Pairing a nanobody with the strand of a UPF0033 domain

An exposed β-strand poses a particular chemical problem. Its backbone offers hydrogen bonds to almost any extended peptide, so a binder must get its specificity from side chains. On the UPF0033 domain-containing protein from Colwelliaceae, those side chains faced a strand of mixed charged and hydrophobic residues, with a helix nearby.

Target: MQKILEYDARLDKCPQVLVNTKLLLKQLNCGEQLTLLLSDPGSKQDIPRLLNKLSISFTQKSIAAHAIEIVIIKE

Starting nanobody: QVQLQESGGGLVQAGGSLRLSCTYSGQVSLIDSMGWFRQAPGKERETVATIDFYSGSTQYADAVKGRFTISRDNAKDTVYLEMNSLKPEDTAVYYCASRSELAPGITVYNWGQGTQVTVSS

The two are predicted to dock like this:
């Protein structure tokens, strides 16, 4: 059984994206996944920076011209 | 949280039929829709069929239209995929998944473990 929490933030901007991401990270249990979809230039910079500061591993890929997908699996 | 259990997979000859079952439990009132997805070796997971829990509306991948039917039995908390006229190309691991929208832009997906369907010629 795999639970995947997805936050489609392509229509959102920071600081809302950052606040929501922090809240969702707190709700993850070990082995669960958070997937983020980001389009806002600020969010695309701030979210990886947050994850690195918190030492949280993630993968990242482009999914459209201006959108990225970030995948986090809680350790 | 929602729990899902798939069953009904197996080996079948081309032209044959199988019925997959997915029983859901837990916070079932949160489920907005459910679906069947499949992944063949070396390929990306793809949508096969979905059913909306509010409207009953169904959607199908083009490759399975007319051959597969998704349905829901509320009394048994089960979603089915009835697969007819099976082809070797339908060989894949089939996954049941539920979707719940918790807030605007925030969605929970729960995935089952998968059940193997193998169609031989």
């Amino acid at each position: 059984m795999q639970k995947i929490l997805e936050y489609d933030a392509r229509l959102d901007k920071c600081p809302q994206v950052l606040v929501n991401t922090k809240l969702l990270l707190k709700q993850l249990n070990c082995g669960e996944q958070l997937t983020l979809l980001l389009s806002d230039p600020g969010s695309k910079q701030d979210i990886p920076r947050l994850l690195n500061k918190l030492s949280i591993s993630f993968t990242q890929k482009s999914i459209a011209a201006h959108a990225i997908e970030i995948v986090i699996i809680k350790e | 949280q929602v729990q899902l259990q798939e069953s009904g997979g197996g080996l079948v000859q081309a032209g044959g039929s199988l019925r997959l079952s997915c029983t859901y439990s837990g916070q079932v009132s949160l489920i907005d829709s459910m679906g069947w997805f499949r992944q063949a070796p070396g390929k990306e997971r793809e949508t096969v069929a979905t059913i909306d829990f509010y409207s009953g509306s169904t959607q199908y991948a083009d490759a399975v239209k007319g051959r597969f039917t998704i349905s829901r039995d509320n009394a048994k908390d089960t979603v089915y995929l009835e697969m007819n006229s099976l082809k070797p190309e339908d060989t894949a691991v089939y996954y049941c998944a539920s979707r719940s929208e918790l807030a605007p832009g925030i969605t929970v997906y729960n995935w089952g473990q998968g059940t193997q369907v193998t169609v031989s010629s």

Residues are numbered sequentially along each chain, without an antibody numbering scheme. All structures and effects on binding were computed, and experiments might tell a different story.

In the starting model, the nanobody's CDR3 loop lay along the target's N-terminal strand. Binder residues Gly105, Thr107, Tyr109 and framework Trp111 made backbone hydrogen bonds to target Asp8, Glu6, Ile4 and Gln2, respectively. Every substitution below was in the binder's CDR3, and each mutant was compared with the template, the best design up to that point.

Mutant 1 combined p.Ile106Ala and p.Tyr109His. Ile106 had rested against target Tyr7 and Leu24, while Tyr109 had bonded to the Ile4 backbone and leaned on Glu6. The predicted effect was negative, and the mutant could not be placed reliably on the target. Both side chains shrank, so lost hydrophobic surface was a plausible cause.

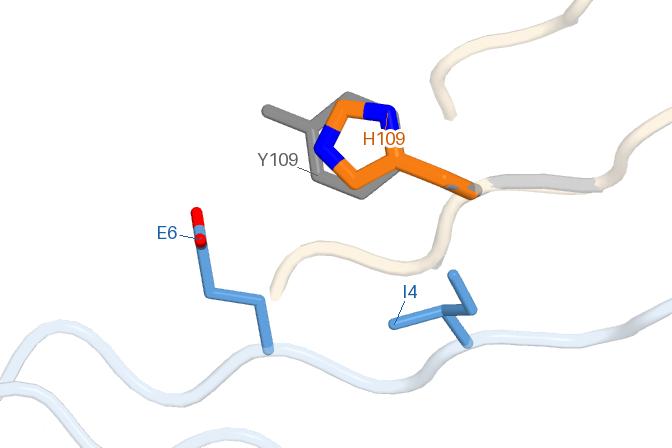
The p.Tyr109His substitution near target Ile4 and Glu6, overlaid on the template's pose, with the old side chain gray, the new one orange and target residues blue. These views use one predicted model apiece and draw its polar contacts as dashes; the text counts only contacts that most of the models share.

Mutant 2 carried p.Thr107Ile and p.Val108Glu. Thr107 had paired with the backbone of target Glu6, and Val108 had touched Lys3 and Leu5. The calculation disfavored the pair. No dependable binding geometry emerged, leaving no contacts to explain why.

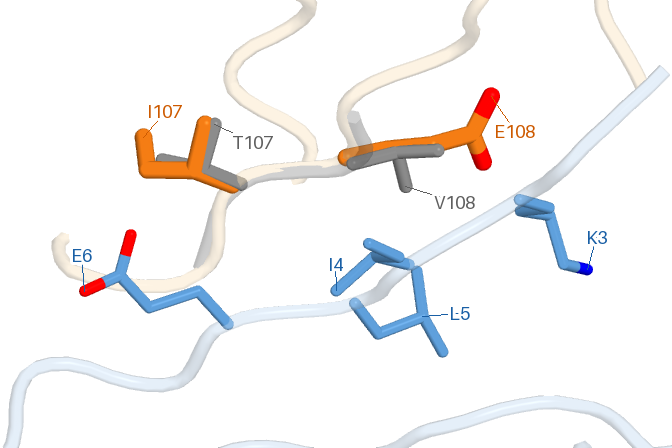
Substitutions p.Val108Glu and p.Thr107Ile beside target Lys3, Ile4, Leu5 and Glu6.

Mutant 3 had p.Thr107Ile alone, at the position paired with target Glu6. This was expected to reduce affinity, and the placement was again uncertain. Removing the threonine hydroxyl in favor of a larger, nonpolar group was enough to unsettle the starting design, although its Glu6 bond had used only the backbone.

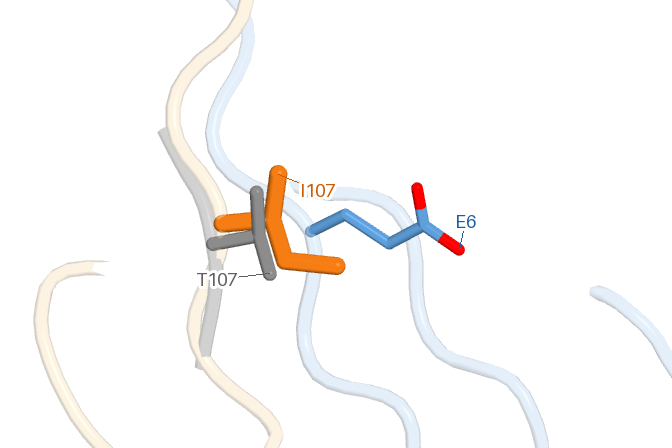
The p.Thr107Ile substitution opposite target Glu6.

Mutant 4 introduced p.Ser100Arg and p.Gly105Asn. Ser100 had made no consistent target contact, and Gly105 had offered only its backbone bond to Asp8. The modelled interface improved, and this became the template. Asn105 kept that bond, nestled against target Tyr7 and Asp8, and added hydrogen bonds to the Asp8 backbone and to Asp12. Its amide probably anchored this end of the pairing, though Arg100, which also lacked a consistent contact, could have helped indirectly.

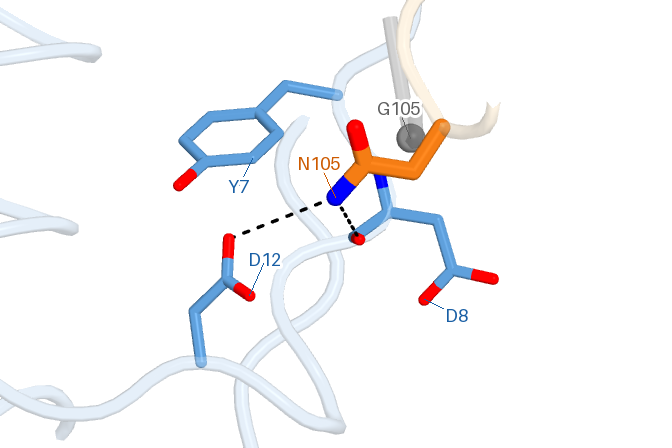
The p.Gly105Asn substitution with target Tyr7, Asp8 and Asp12.

Mutant 5 paired p.Asn105Asp with p.Thr107Asn, altering the residue bonded to target Asp8 and Asp12 and the one opposite Glu6. The predicted effect was strongly negative, with no trustworthy pose. Aspartate lacks the amide's hydrogen-bond donor and would bring negative charge toward the target's aspartates. Asn107, a poor strand former, may have contributed.

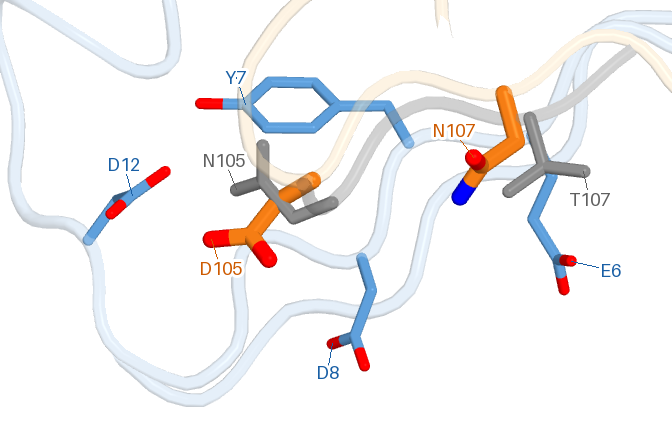
Substitutions p.Asn105Asp and p.Thr107Asn near target Glu6, Tyr7, Asp8 and Asp12.

Mutant 6 contained p.Ile106Leu and p.Asn110Arg. Ile106 had sat against target Tyr7 and Leu24, whereas Asn110 had only grazed Met1, Gln2 and Lys3. Affinity was expected to fall sharply, and the complex could not be modelled with confidence. Leucine gives up the β-branching that suits strands, and arginine might have repelled Lys3; either could have been responsible.

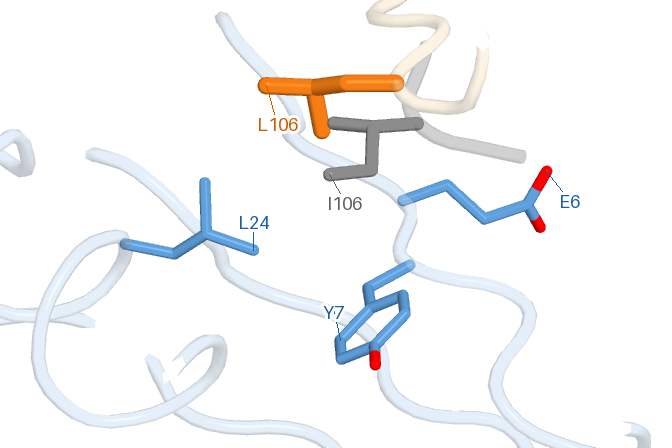
The p.Ile106Leu substitution, overlaid on the template's pose, with target Glu6, Tyr7 and Leu24.

Mutant 7 brought together p.Leu102Ile and p.Val108Asn. Leu102 had just brushed target Leu5, and Val108 had lain against Lys3 and Leu5. The modelled interface deteriorated. The new residues kept those contacts, but Asn105 lost its added bonds to the Asp8 backbone and Asp12. A small shift may have travelled along the loop.

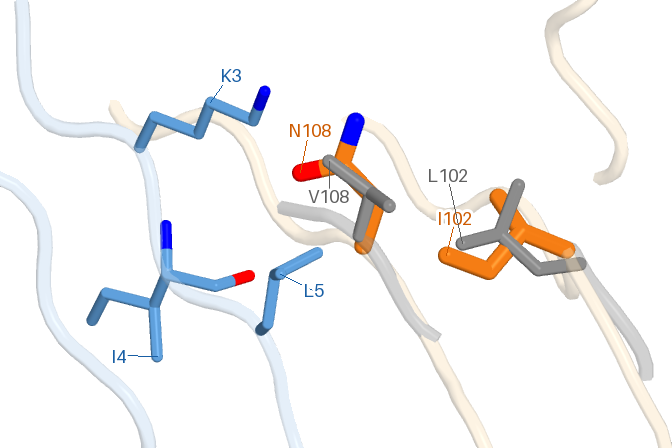
Substitutions p.Val108Asn and p.Leu102Ile beside target Lys3, Ile4 and Leu5.

Mutant 8 tested p.Asn105Leu and p.Val108Ile, replacing the amide at target Asp8 and Asp12 and the valine at Lys3 and Leu5. It was disfavored by the calculation. Ile108 touched the same neighbors as valine. Leu105 retained the Tyr7 contact and backbone pairing, but its hydrocarbon side chain could not form hydrogen bonds, the likelier source of the loss.

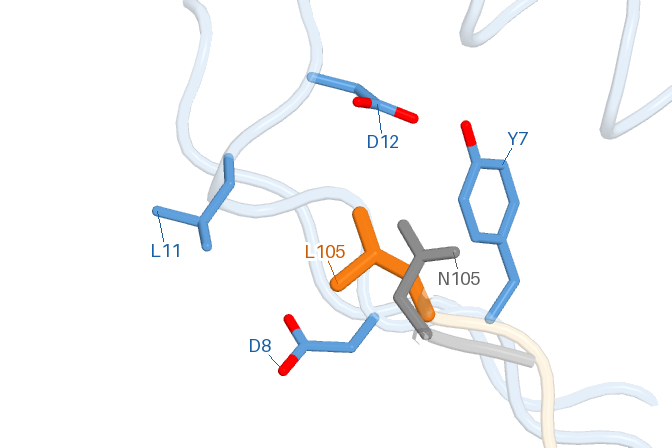
The p.Asn105Leu substitution among target Tyr7, Asp8, Leu11 and Asp12.

Mutant 9 repeated p.Thr107Ile and p.Val108Glu, now alongside Arg100 and Asn105. The old residues had paired with target Glu6 and touched Lys3 and Leu5, respectively. Here the substitutions were expected to enhance affinity, and they joined the template. Ile107 and Glu108 preserved the same contacts, which did not explain the gain. Perhaps the substitutions from mutant 4 had steadied the loop enough for it to benefit from isoleucine's strand preference or a negative charge near Lys3.

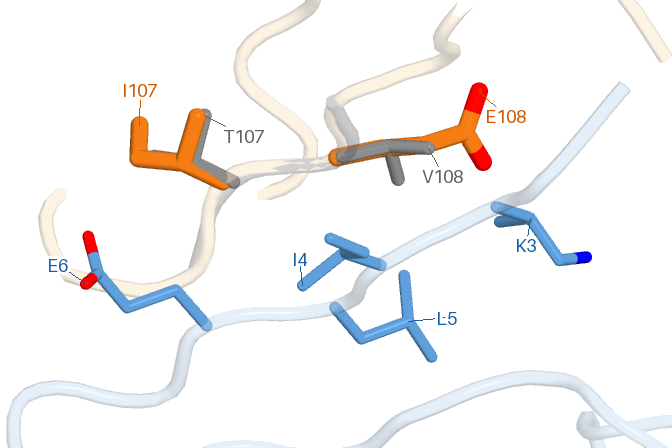
Substitutions p.Val108Glu and p.Thr107Ile along target Lys3, Ile4, Leu5 and Glu6.

Mutant 10 made the single substitution p.Asn105Phe, where the asparagine had engaged target Tyr7, Asp8 and Asp12. Predicted affinity declined. Phe105 kept the backbone pairing and lay against Asp8 and Leu11, but lost the Tyr7 contact and the added hydrogen bonds. Aromatic bulk apparently could not replace the amide.

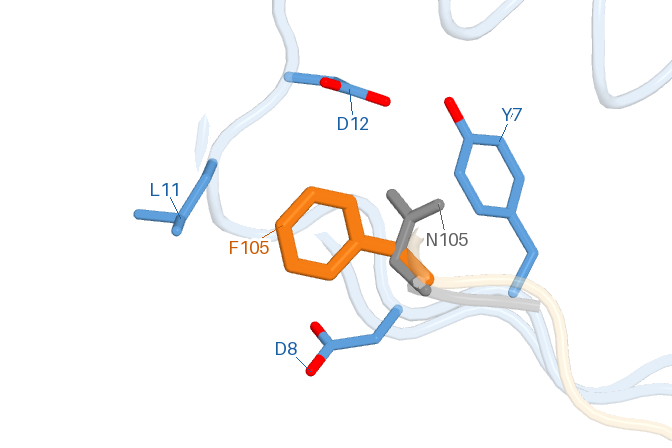
The p.Asn105Phe substitution with target Tyr7, Asp8, Leu11 and Asp12.

Mutant 11 combined p.Leu102Asn and p.Tyr109Asp. Leu102 had made glancing contact with target Leu5, and Tyr109 had paired with Ile4 and covered Glu6. The calculation strongly disfavored this mutant and found no reliable pose. Trading a ring for a carboxylate beside Glu6 probably cost surface and added repulsion, while Asn102 removed further hydrophobic character.

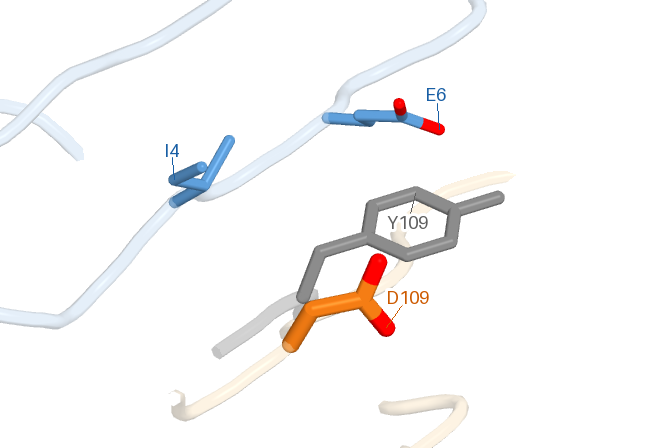
The p.Tyr109Asp substitution near target Ile4 and Glu6.

Mutant 12 carried p.Ile106Tyr and p.Glu108Asp. Ile106 had contacted target Tyr7 and Leu24, and Glu108 had stretched along Lys3 and Leu5. A large loss of affinity was predicted, and the binder's position became uncertain. Tyrosine may have been too bulky between strand and helix, and aspartate is shorter and less suited to strands than glutamate.

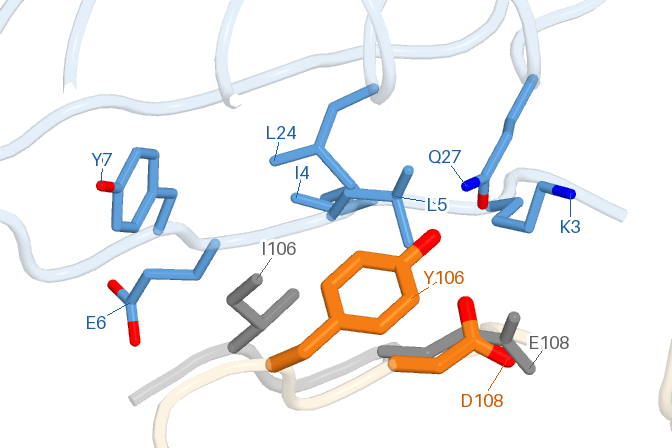
Substitutions p.Ile106Tyr and p.Glu108Asp, overlaid on the template's pose, with target Lys3, Leu5, Tyr7, Leu24 and Gln27.

Mutant 13 had only p.Tyr109Trp, exchanging the ring that lay on target Glu6 while its backbone paired with Ile4. The predicted effect was positive, so Trp109 entered the template. It kept both interactions and gained a hydrogen bond to Glu6. The indole likely suited this spot because it offers a broad face together with an NH donor.

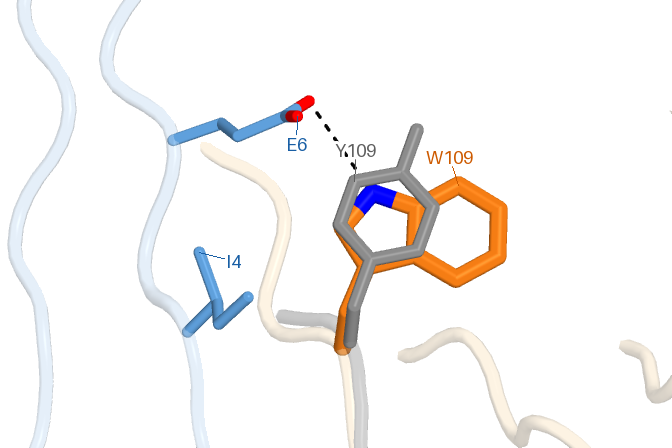
The p.Tyr109Trp substitution beside target Ile4 and Glu6.

Mutant 14 introduced p.Leu102Trp and p.Asn110Val. Both old residues had been marginal, Leu102 near target Leu5 and Asn110 near Met1, Gln2 and Lys3. The calculation favored the pair, making this the new template. Trp102 reached from Leu5 to Leu24 and Gln27 on the helix, and Val110 settled against Met1. Binder Glu108 also formed a salt bridge with Lys3, and framework Gln3 regained contact with Met1. Fuller hydrophobic coverage probably helped, though the two contributions could not be separated.

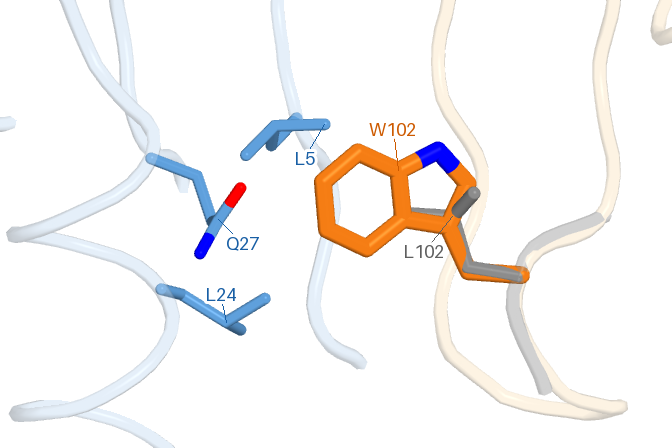
The p.Leu102Trp substitution with target Leu5, Leu24 and Gln27.

Mutant 15 applied the reversions p.Trp102Leu and p.Asn105Gly. Trp102 had spanned target Leu5, Leu24 and Gln27, and Asn105 had engaged Tyr7, Asp8 and Asp12. The modelled interface deteriorated markedly. Leu102 only skimmed Leu5, and Gly105 kept just the backbone bond. Losing a hydrophobic and a polar anchor together likely explained the size of the drop.

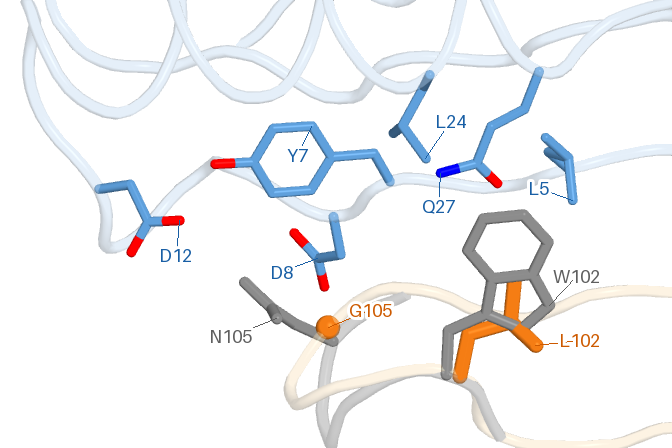
Substitutions p.Asn105Gly and p.Trp102Leu with target Leu5, Tyr7, Asp8, Asp12, Leu24 and Gln27.

Mutant 16 paired p.Ile107Met with p.Val110His. Ile107 had bonded to the backbone of target Glu6, and Val110 had touched Met1. This was expected to reduce affinity substantially. Met107 kept its backbone bond, but His110 contacted Lys3 instead of Met1, and the binder's Glu108 lost its salt bridge. Histidine may have displaced the lysine, and both substitutions removed β-branching.

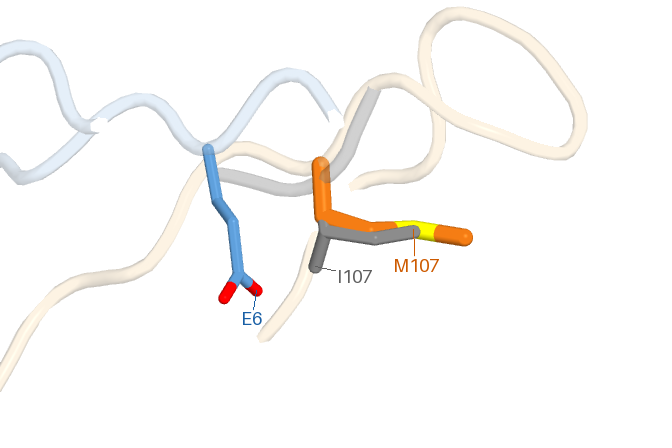
The p.Ile107Met substitution opposite target Glu6.

Mutant 17 contained p.Asn105Gly and p.Trp109Tyr, at the residues hydrogen bonded to target Asp8 and Asp12 and to Glu6, respectively. The predicted effect was negative. Backbone pairing survived and Tyr109 still lay on Glu6, but the added hydrogen bonds vanished at both positions, which probably accounted for the decline.

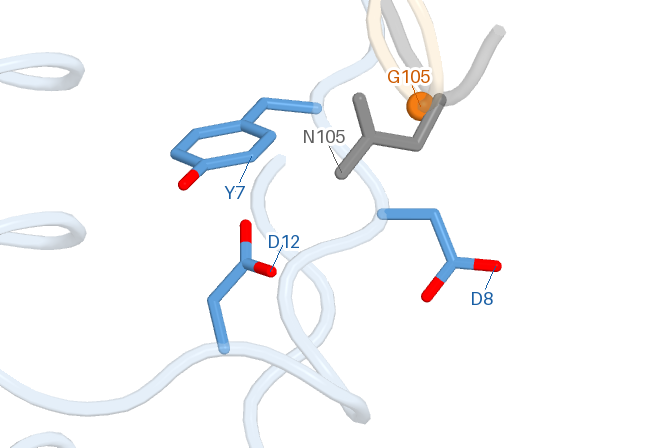
The p.Asn105Gly substitution near target Tyr7, Asp8 and Asp12.

Mutant 18 carried p.Ile106His and p.Val110Trp. Ile106 had met target Tyr7 and Leu24, and Val110 had met Met1. The calculation weighed heavily against it and gave no credible placement. A polar ring may have fitted the hydrophobic patch poorly, or tryptophan may have crowded the target's N-terminus.

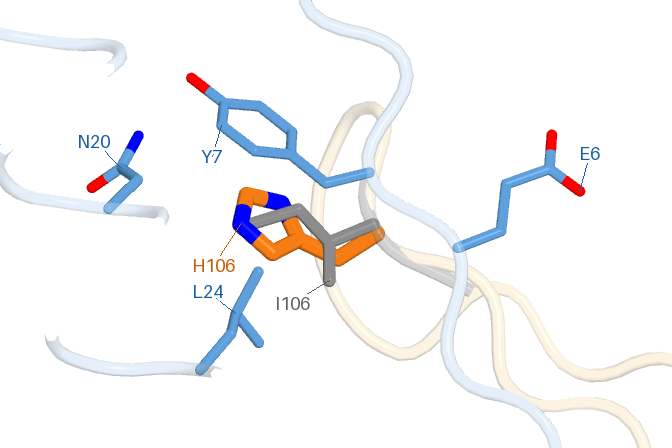
The p.Ile106His substitution with target Glu6, Tyr7, Asn20 and Leu24.

The best design overall was mutant 14, carrying p.Ser100Arg, p.Leu102Trp, p.Gly105Asn, p.Thr107Ile, p.Val108Glu, p.Tyr109Trp and p.Asn110Val. The calculation favored it greatly over the start and modelled its interface with confidence.

Final nanobody: QVQLQESGGGLVQAGGSLRLSCTYSGQVSLIDSMGWFRQAPGKERETVATIDFYSGSTQYADAVKGRFTISRDNAKDTVYLEMNSLKPEDTAVYYCASRREWAPNIIEWVWGQGTQVTVSS

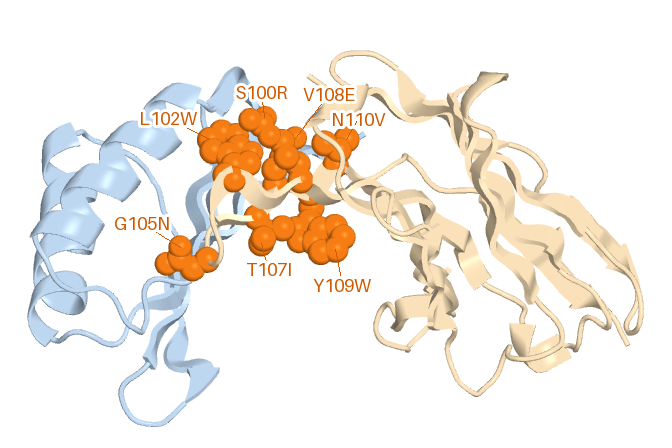
The final complex, with the target pale blue, the binder pale orange and side chains that differ from the start as orange spheres.

The predictions favored a binder that paired with the target's strand through positions 105, 107, 109 and 111, with framework Gln3 and Gln113 beside target Met1. The clearest side-chain preferences, each tested singly, were asparagine at 105 for target Asp8 and Asp12, and tryptophan at 109 for Glu6. The best model also used tryptophan at 102 to reach the helix, isoleucine at 106 against Tyr7 and Leu24, and compact valine at 110 against Met1. Isoleucine at 107 and glutamate at 108, near Lys3, were favored together only once Arg100 and Asn105 were present.

The calculations argued against glycine or hydrophobic residues at 105, aspartate facing the target's acidic groups, large side chains at 110 and any tested replacement of Ile106, although most of that evidence came from double substitutions.